# An antibody Fv against glutaredoxin-1

Glutaredoxin-1 is a small redox protein that uses glutathione to reduce disulfides. The site on it comprised two helical stretches, a short strand and the neighbouring loops.

Target sequence: MTITIYGRDNCSYCKRAVELAKQLKGHGYGDYEYIDITSAGINKETLSNLVGKPVDTIPQIFIHGEHIGGYTEFAALVSTL

Starting heavy and light chains: VH: EVQLVESGGGLVQPGGSLRLSCAASEFTISDYLISWVRQAPGKGLEWVSVITSFGLTKYADSVKGRFTISRDNSKNTLYLQMNSLRAEDTGVYYCARHGEARLAYWGQGTLVTVSS VL: DIQMTQSPSSLSASVGDRVTITCQASQDLGPFLNWYQQKPGKAPKLLIFDDGELETGVPSRFSASGSGTDFTFTISSLQPEDIATYYCHQGVGLTSTFGQGTRLEIK

Predicted complex (target, then binder):
């Protein structure tokens, strides 16, 4: 399974999401992909379109193409594993 | 604008039950983390429960086994089923929508009074 | 459970004073602490979240700092409309905890 994180530099939750994705490697998940929204030219509207619903926060995390939510939901999901 | 409106509070005897509702507008409740937070008269805020977008729930120890958080997506409404109510459950109950861990949007609250 | 100890429990200050409220967590939270203002009869209002980020519309006289277990909330120049109770809050791991609150009054 592939983990994709949309985030930016100087984002504490984005850093925590990356650390969590690293912990999941080798527990049924592969490497993660990090997309810097600033470098990619992704604004709030574009990110909402990618997610398929309005989002106001970063990061936004996908697992195997399915939107999970932000860091808080990602951490909650991991806690059930 | 994002709105949350609580209802269903009232006077109930100890050992009784109530179901609180939180109607959401301008957003889909199943897309967000939403919590219940309560406040006893003259006291501080106490977190009660949370539900995530994928249905995971957590509860404060003080309410575990007695309270159940749920939602009805067709009505865009969050619920708190409160059973085996005690005097210490008296207070104003708020629903609040998260932005990550923070509680960014709050309803006006609904008063629950547990008294014989 | 993560315990949040807020100090002082009440505080009186004059308009224009610098006001400082502290919050201690029983566990390392990183920077993830939130601060709320609650006026009598109203729902709480988010002021500051995470590593000191101001919520939209919050005046710049409000600030917060800290990481780990020790956190500080500051009003740089107290205004009459700042009379309220202030709460610190953590939501790490979904199981939220609030400080007991600091009631702020004007002398």
């Amino acid at each position: 399974m592939t983990i994709t994180i949309y985030g930016r530099d100087n984002c504490s939750y984005c850093k925590r999401a990356v650390e969590l994705a690293k912990q999941l490697k080798g527990h049924g998940y592969g490497d993660y992909e990090y997309i810097d929204i600033t470098s990619a030219g992704i604004n709030k509207e574009t990110l909402s379109n990618l997610v398929g619903k309005p989002v106001d926060t970063i990061p936004q995390i996908f697992i195997h193409g399915e939107h999970i939510g932000g860091y808080t939901e990602f951490a909650a999901l991991v806690s059930t594993l | 604008e994002v709105q949350l409106v609580e209802s269903g509070g009232g006077l109930v005897q100890p050992g009784g039950s109530l179901r609180l509702s939180c109607a959401a507008s301008e957003f889909t409740i199943s897309d967000y983390l939403i919590s219940w937070v309560r406040q006893a008269p003259g006291k501080g805020l106490e977190w009660v429960s949370v539900i995530t977008s994928f249905g995971l729930t957590k509860y404060a120890d003080s309410v575990k086994g007695r309270f159940t958080i749920s939602r009805d997506n067709s009505k865009n409404t969050l619920y708190l089923q409160m059973n085996s109510l005690r005097a210490e459950d008296t207070g104003v109950y708020y629903c609040a929508r998260h932005g990550e861990a923070r509680l960014a949007y709050w309803g006006q609250g609904t008063l629950v009074t547990v008294s014989s | 459970d993560i315990q949040m100890t807020q100090s002082p429990s009440s505080l009186s200050a004059s308009v224009g004073d610098r006001v400082t409220i502290t919050c201690q967590a029983s566990q390392d939270l990183g920077p993830f602490l939130n601060w709320y203002q609650q006026k009598p009869g109203k729902a709480p209002k988010l002021l500051i979240f995470d590593d000191g980020e101001l919520e939209t519309g919050v005046p710049s006289r409000f600030s917060a700092s800290g990481s780990g277990t020790d956190f500080t909330f500051t009003i740089s120049s107290l205004q009459p409309e700042d009379i309220a109770t202030y709460y610190c809050h953590q939501g790490v791991g979904l199981t939220s905890t609030f400080g007991q609150g600091t009631r702020l009054e004007i002398k």

Numbering runs sequentially along each chain, not by an antibody convention. All structures and outcomes here were computed predictions, and none was measured experimentally. Each variant was built on, and compared with, the best design so far, called the template.

## CDR-L3 and the heavy-chain contacts near target Glu73

The first variant changed light-chain Val92, which had no stable target contact, to Leu. The modelled interface deteriorated sharply, and no reliable binding geometry emerged. Lost contacts could not explain this; perhaps the longer side chain disturbed the loop.

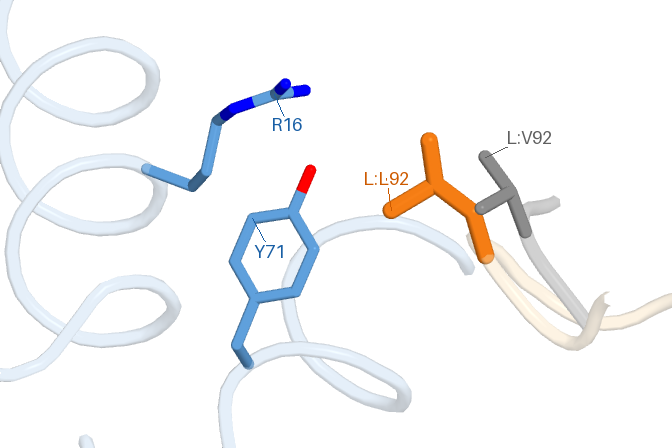
Light-chain Val92 to Leu, overlaid on the template's pose near target Arg16 and Tyr71, with the old side chain gray, the new orange and target residues blue. Here and below, any dashes link polar atoms that lie close in one sampled model; only those that persist from model to model count as bonds in the text.

Next came heavy-chain Leu33 to Ile, Phe54 to Tyr and Thr57 to Ile. Leu33 had rested against target Thr72 and Glu73, and Phe54 against Glu73, Ala76 and Leu77, while heavy-chain Thr57 had no lasting contact. The set was predicted to be helpful and became the template. Ile33 kept Glu73, Ile57 stayed clear, and Tyr54 hydrogen-bonded to the backbone of Glu73 and Leu77. Its added hydroxyl plausibly contributed, though no change was isolated.

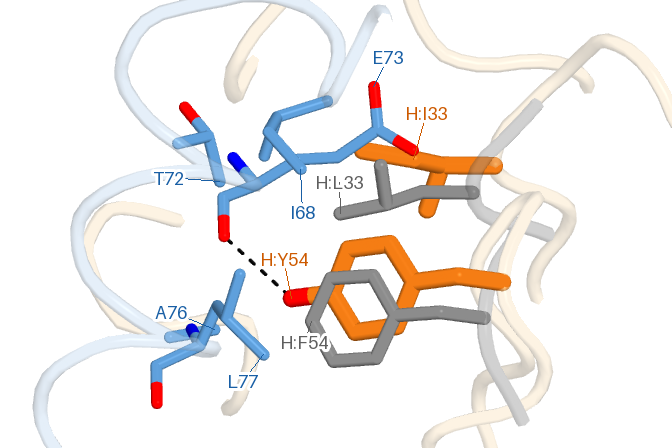
Heavy-chain Phe54 to Tyr and Leu33 to Ile, with target Ile68, Thr72, Glu73, Ala76 and Leu77.

## CDR-H3 and its neighbours

Heavy-chain Leu56 to Ile and Glu100 to Arg were then combined with light-chain Val92 to Leu. Leu56 had touched target Ala76, and Val92 grazed Tyr71. Glu100 had nestled among target Tyr13, Thr57, Gly70 and Tyr71, hydrogen-bonding to the Tyr71 and Thr72 backbone and the Thr72 side chain. The combination was predicted to be very harmful and could not be placed reliably. Charge reversal and Leu92 were both suspects.

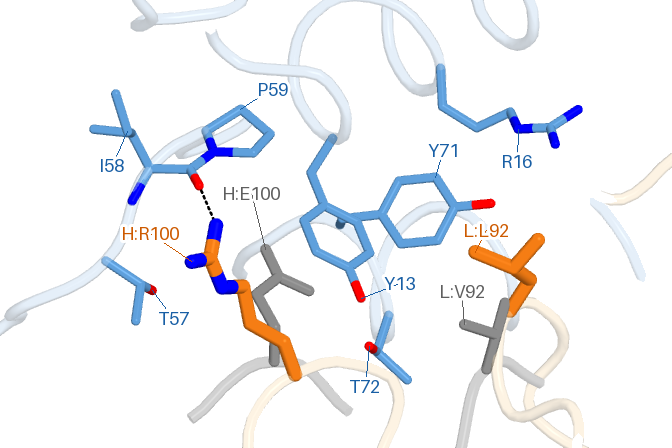
Heavy-chain Glu100 to Arg and light-chain Val92 to Leu, with target Tyr13, Arg16, Tyr71 and Thr72 among the residues drawn.

Another variant paired heavy-chain Leu56 to Ile with heavy-chain Gly99 to Arg and light-chain Asp51 to Glu. Leu56 had met target Ala76, Gly99 had brushed Thr57, and Asp51 had hydrogen-bonded to Ser12. The modelled interface improved, and all three were carried forward. Ile56 lost its contact and Glu51 kept its bond, while Arg99 formed a salt bridge and backbone hydrogen bond with target Asp56. That charge pairing seemed the likeliest contributor, although heavy-chain Ser53 also switched its bonding from target Glu73 to Lys53.

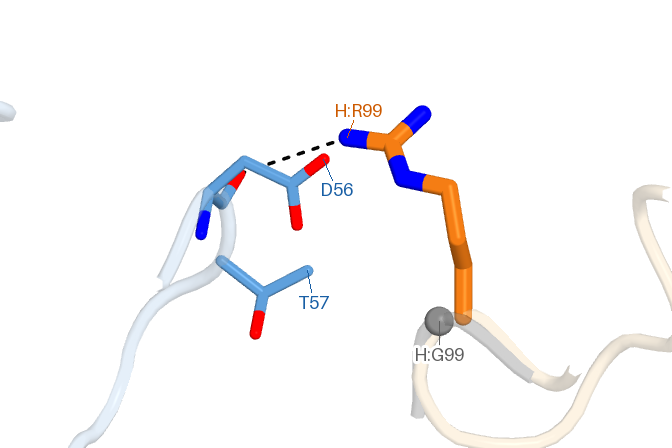
Heavy-chain Gly99 to Arg, with target Asp56 and Thr57.

Heavy-chain Arg102 to Tyr was tried with light-chain Val92 to Leu and Thr95 to Pro. Only Val92 had a steady contact, with target Tyr71. These changes were predicted to be strongly harmful. Leu92 reached Tyr13, Arg16 and Tyr71, Tyr102 skimmed Tyr13, and Pro95 stayed clear, but heavy-chain Arg99 lost its backbone bond and Ser53 its bond to target Lys53. The extra packing may have displaced more valuable polar contacts.

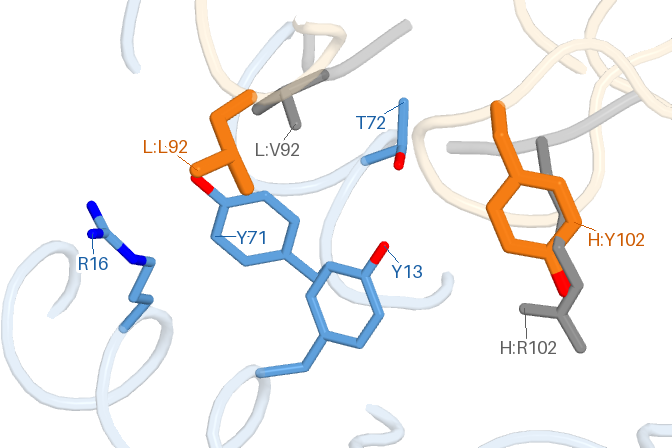
Light-chain Val92 to Leu and heavy-chain Arg102 to Tyr, with target Tyr13, Arg16, Tyr71 and Thr72.

Heavy-chain Lys58 to Ala then accompanied heavy-chain Glu100 to Arg and light-chain Val92 to Leu. Lys58 had lightly touched target Ala76 and Ser79, Glu100 had bonded to Tyr71 and Thr72, and Val92 had leaned on Tyr71. The modelled interface deteriorated badly. Ala58 made no contact, Leu92 shifted to Arg16, and Arg100 bonded to the target Ile58 backbone, apparently a poor exchange for the glutamate's network.

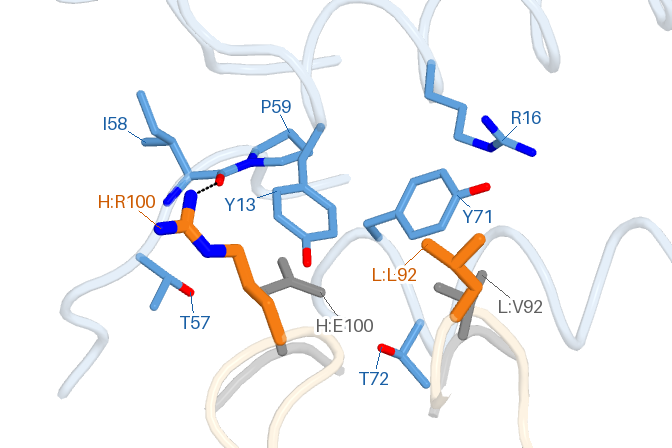
Heavy-chain Glu100 to Arg and light-chain Val92 to Leu, with target residues including Arg16, Ile58, Tyr71 and Thr72.

The next changes were heavy-chain Ile33 to Met, Ile57 to Thr and Ala101 to Ser. Ile33 had contacted target Glu73, Ala101 had lain against Tyr13, and Ile57 had no steady partner. A large deterioration was predicted. Met33 moved to Thr72, Ser101 traded packing for a hydrogen bond to Tyr13, and the restored threonine remained unengaged. Heavy-chain Glu100 also came near target Glu73, so repulsion may have added to the cost.

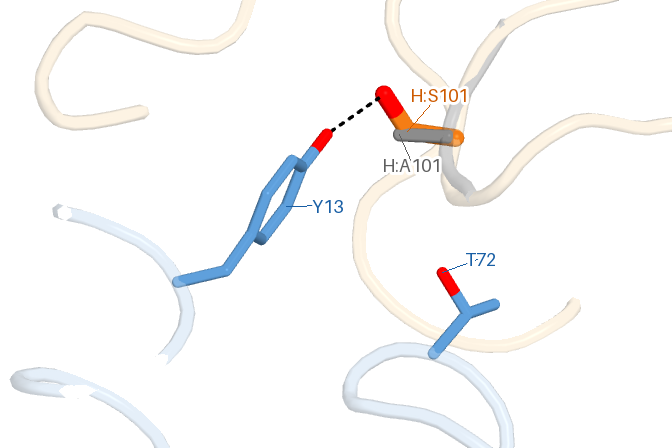
Heavy-chain Ala101 to Ser, with target Tyr13 and Thr72.

Heavy-chain Glu100 to Arg was also tested alone, replacing the carboxylate bonded to target Tyr71 and Thr72. It was predicted to be severely harmful, leaving no dependable model of the complex. Those residues begin a helix, where exposed backbone NH groups welcome a negative acceptor. Arginine, a bulky positive donor, presumably could not fill that role.

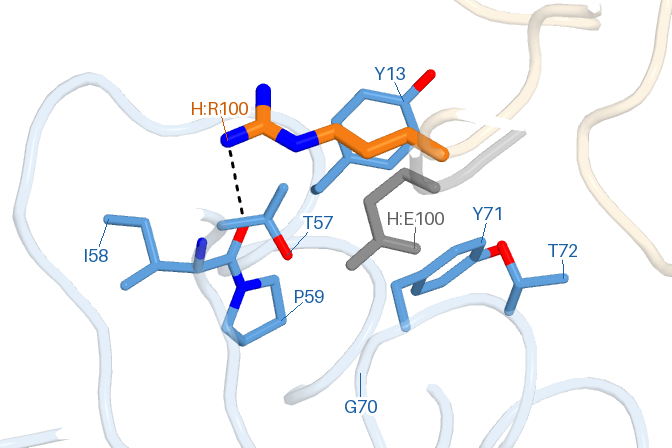
Heavy-chain Glu100 to Arg, with target Tyr13, Thr57, Ile58, Pro59, Gly70, Tyr71 and Thr72.

## Around target Ser12 and Tyr13

Light-chain Asp50 to Val and Glu51 to Tyr came with heavy-chain Ile33 to Lys. The two acids had hydrogen-bonded to target Tyr13 and Ser12 respectively, and Ile33 had touched Glu73. The modelled interface deteriorated greatly, with no trustworthy docking. Removing both acceptors was a plausible cause, though the lysine could have shared the blame.

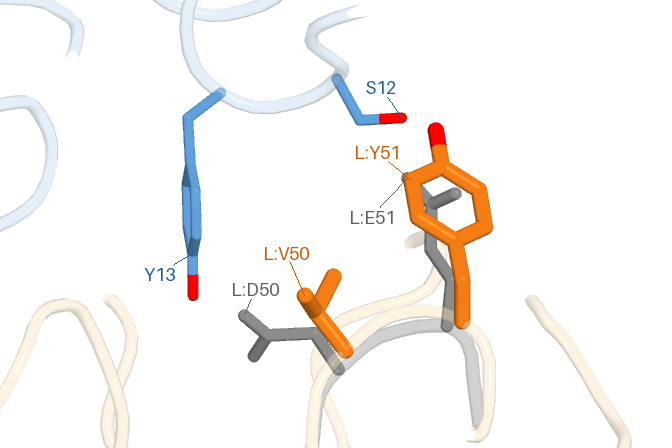
Light-chain Glu51 to Tyr and Asp50 to Val, overlaid on the template's pose beside target Ser12 and Tyr13.

Heavy-chain Thr52 to Lys, heavy-chain Ala101 to Arg and light-chain Val92 to Ile followed. The original residues had sat against target Glu73, Tyr13 and Tyr71, respectively. This set was predicted to be highly harmful, and its position on the target was uncertain. Each replacement was larger, so crowding was a reasonable guess.

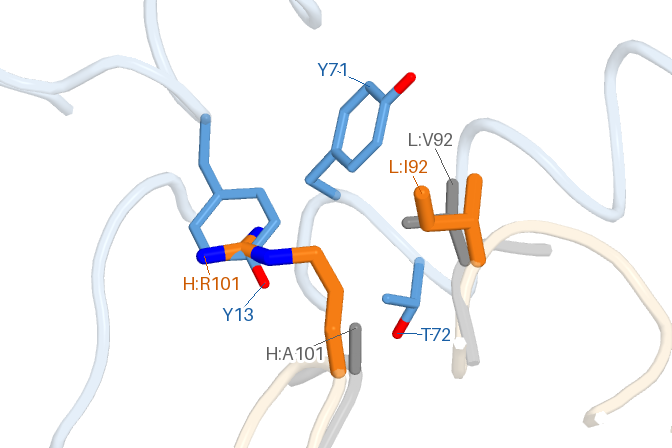
Heavy-chain Ala101 to Arg and light-chain Val92 to Ile, overlaid on the template's pose beside target Tyr13, Tyr71 and Thr72.

## The light chain along the Tyr71 helix

One variant changed light-chain Leu29 to Phe, Glu51 to Asp and Gly93 to Ala. Leu29 had grazed target Arg16, Glu51 had bonded to Ser12, and Gly93 had only skimmed Thr72, Ala75 and Ala76. The modelled interface improved, giving a new template. Phe29 made no steady contact, Asp51 retained the bond, and Ala93 settled against Ala75 and Ala76. Its methyl probably suited that nonpolar patch, but light-chain Phe32 also gained target Tyr71, so the credit remained uncertain.

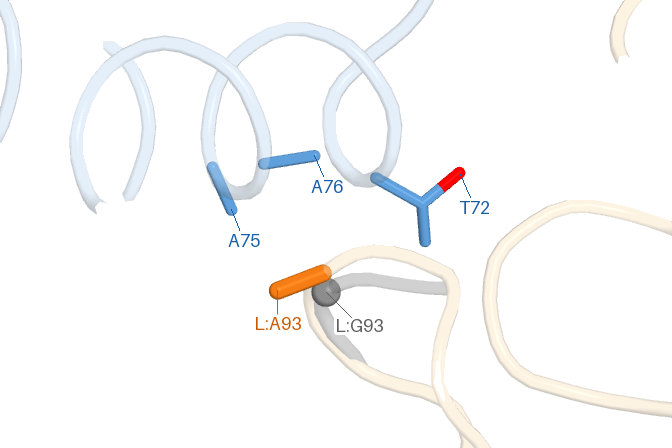
Light-chain Gly93 to Ala, with target Thr72, Ala75 and Ala76.

Light-chain Ala93 to Tyr was then made singly, at the contact with target Ala75 and Ala76. It was predicted to be helpful and was kept. Tyr93 had the same partners, and its ring likely covered them more fully. Light-chain Leu94 also reached target Glu73, while heavy-chain Glu100 no longer sat close to that like charge.

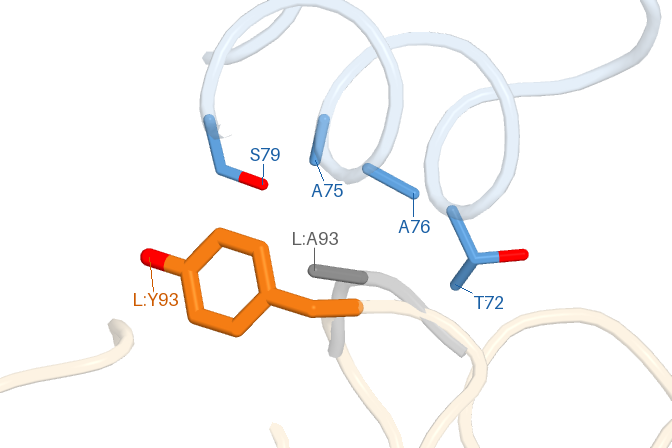
Light-chain Ala93 to Tyr, with target Thr72, Ala75, Ala76 and Ser79.

Heavy-chain Tyr32 to Phe was combined with light-chain Phe32 to Leu and Val92 to Phe. Tyr32 had brushed target Pro54, light-chain Phe32 had spanned Ser12, Tyr13, Arg16 and Tyr71, and Val92 had grazed Tyr71, Thr72 and Ala75. The modelled interface deteriorated markedly. The new heavy-chain Phe32 stayed peripheral, Phe92 met Tyr71, and Leu32 retained only Tyr13 and Arg16. Heavy-chain Ala101 also lost its packing with Tyr13. Reduced coverage there may have outweighed new heavy-chain polar contacts.

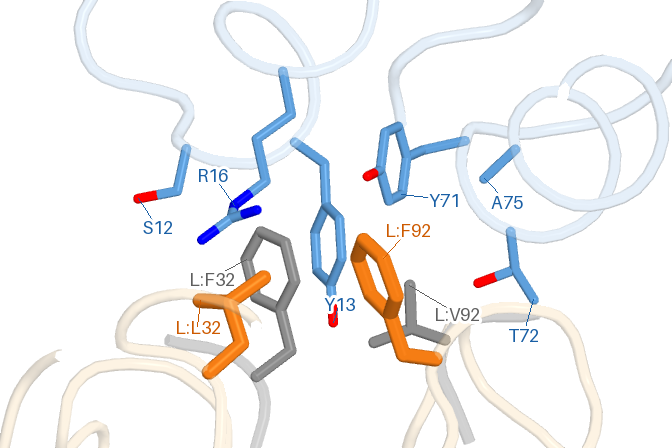
Light-chain Phe32 to Leu and Val92 to Phe, with target Ser12, Tyr13, Arg16, Tyr71, Thr72 and Ala75.

## Both chains around target Thr72

Heavy-chain Tyr54 to His and Glu100 to Thr were joined by light-chain Leu94 to Thr. Tyr54 by now bonded to target His67 and touched Ile68, Glu100 held Tyr71 and Thr72, and Leu94 covered Thr72, Glu73 and Ala76. The trio was predicted to be strongly harmful, and no credible arrangement was found. All three side chains shrank, and Thr100 probably lacked the reach and charge to cap the helix.

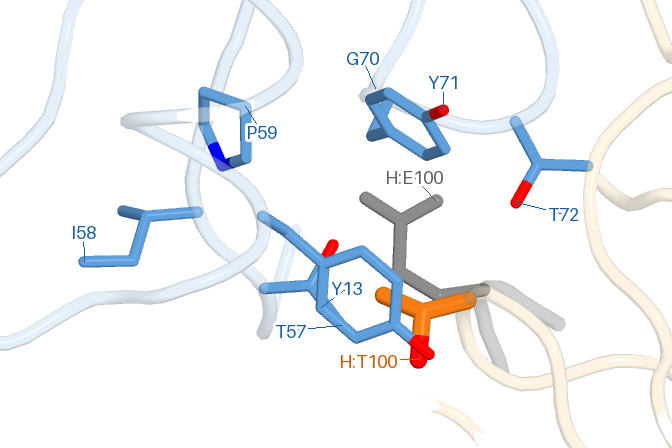
Heavy-chain Glu100 to Thr, with target Tyr13, Thr57, Ile58, Pro59, Gly70, Tyr71 and Thr72.

Heavy-chain Ile33 to Met was tried with light-chain Gly30 to Ser and Tyr93 to Asp. Ile33 had contacted target Glu73, Gly30 had skimmed Arg16, and Tyr93 had covered Ala75 and Ala76. The modelled interface deteriorated steeply. Ser30 gained a backbone hydrogen bond to Arg16, but Met33 and Asp93 made only glancing contacts, and heavy-chain Ala101 lost Tyr13. A carboxylate likely suited the alanine patch poorly.

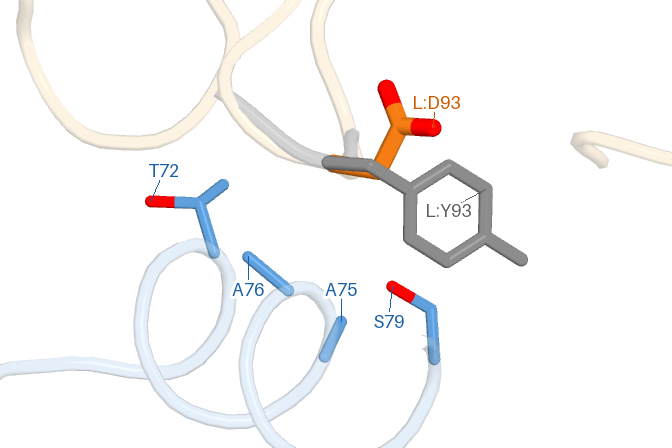
Light-chain Tyr93 to Asp, with target Thr72, Ala75, Ala76 and Ser79.

## What the target wants

The best design was the template that introduced light-chain Tyr93. Its interface was confidently modelled and predicted to be far better than the starting one.

Its sequences: VH: EVQLVESGGGLVQPGGSLRLSCAASEFTISDYIISWVRQAPGKGLEWVSVITSYGIIKYADSVKGRFTISRDNSKNTLYLQMNSLRAEDTGVYYCARHREARLAYWGQGTLVTVSS VL: DIQMTQSPSSLSASVGDRVTITCQASQDFGPFLNWYQQKPGKAPKLLIFDDGELETGVPSRFSASGSGTDFTFTISSLQPEDIATYYCHQGVYLTSTFGQGTRLEIK

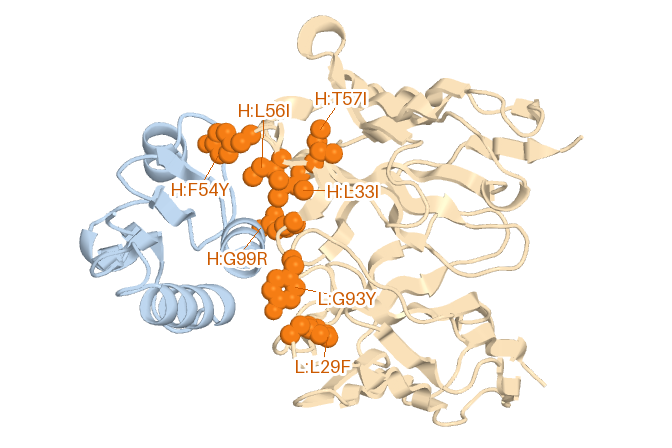
The whole final complex, target pale blue and binder pale orange, with side chains that differ from the start as orange spheres.

The predictions favored glutamate at heavy-chain 100, capping the target helix at Tyr71 and Thr72, and an aromatic at light-chain 93, over Ala75 and Ala76. Single changes supported both positions, though each was compared with few alternatives.

Grouped changes suggested the rest. In the heavy chain, the predictions favored Arg99 opposite target Asp56, Tyr54 beside His67, Ile33 against Glu73 and a small Ala101 against Tyr13. In the light chain, they favored Phe32 across target Tyr13 and Arg16, acids at 50 and 51 for Tyr13 and Ser12, and nonpolar Leu94 along the helix.

They disfavored reversing the charge at heavy-chain 100 and, less certainly, placing an acid over the alanine patch. Every variant that enlarged light-chain Val92 also fared much worse, even when it added contacts, although only leucine was tested alone.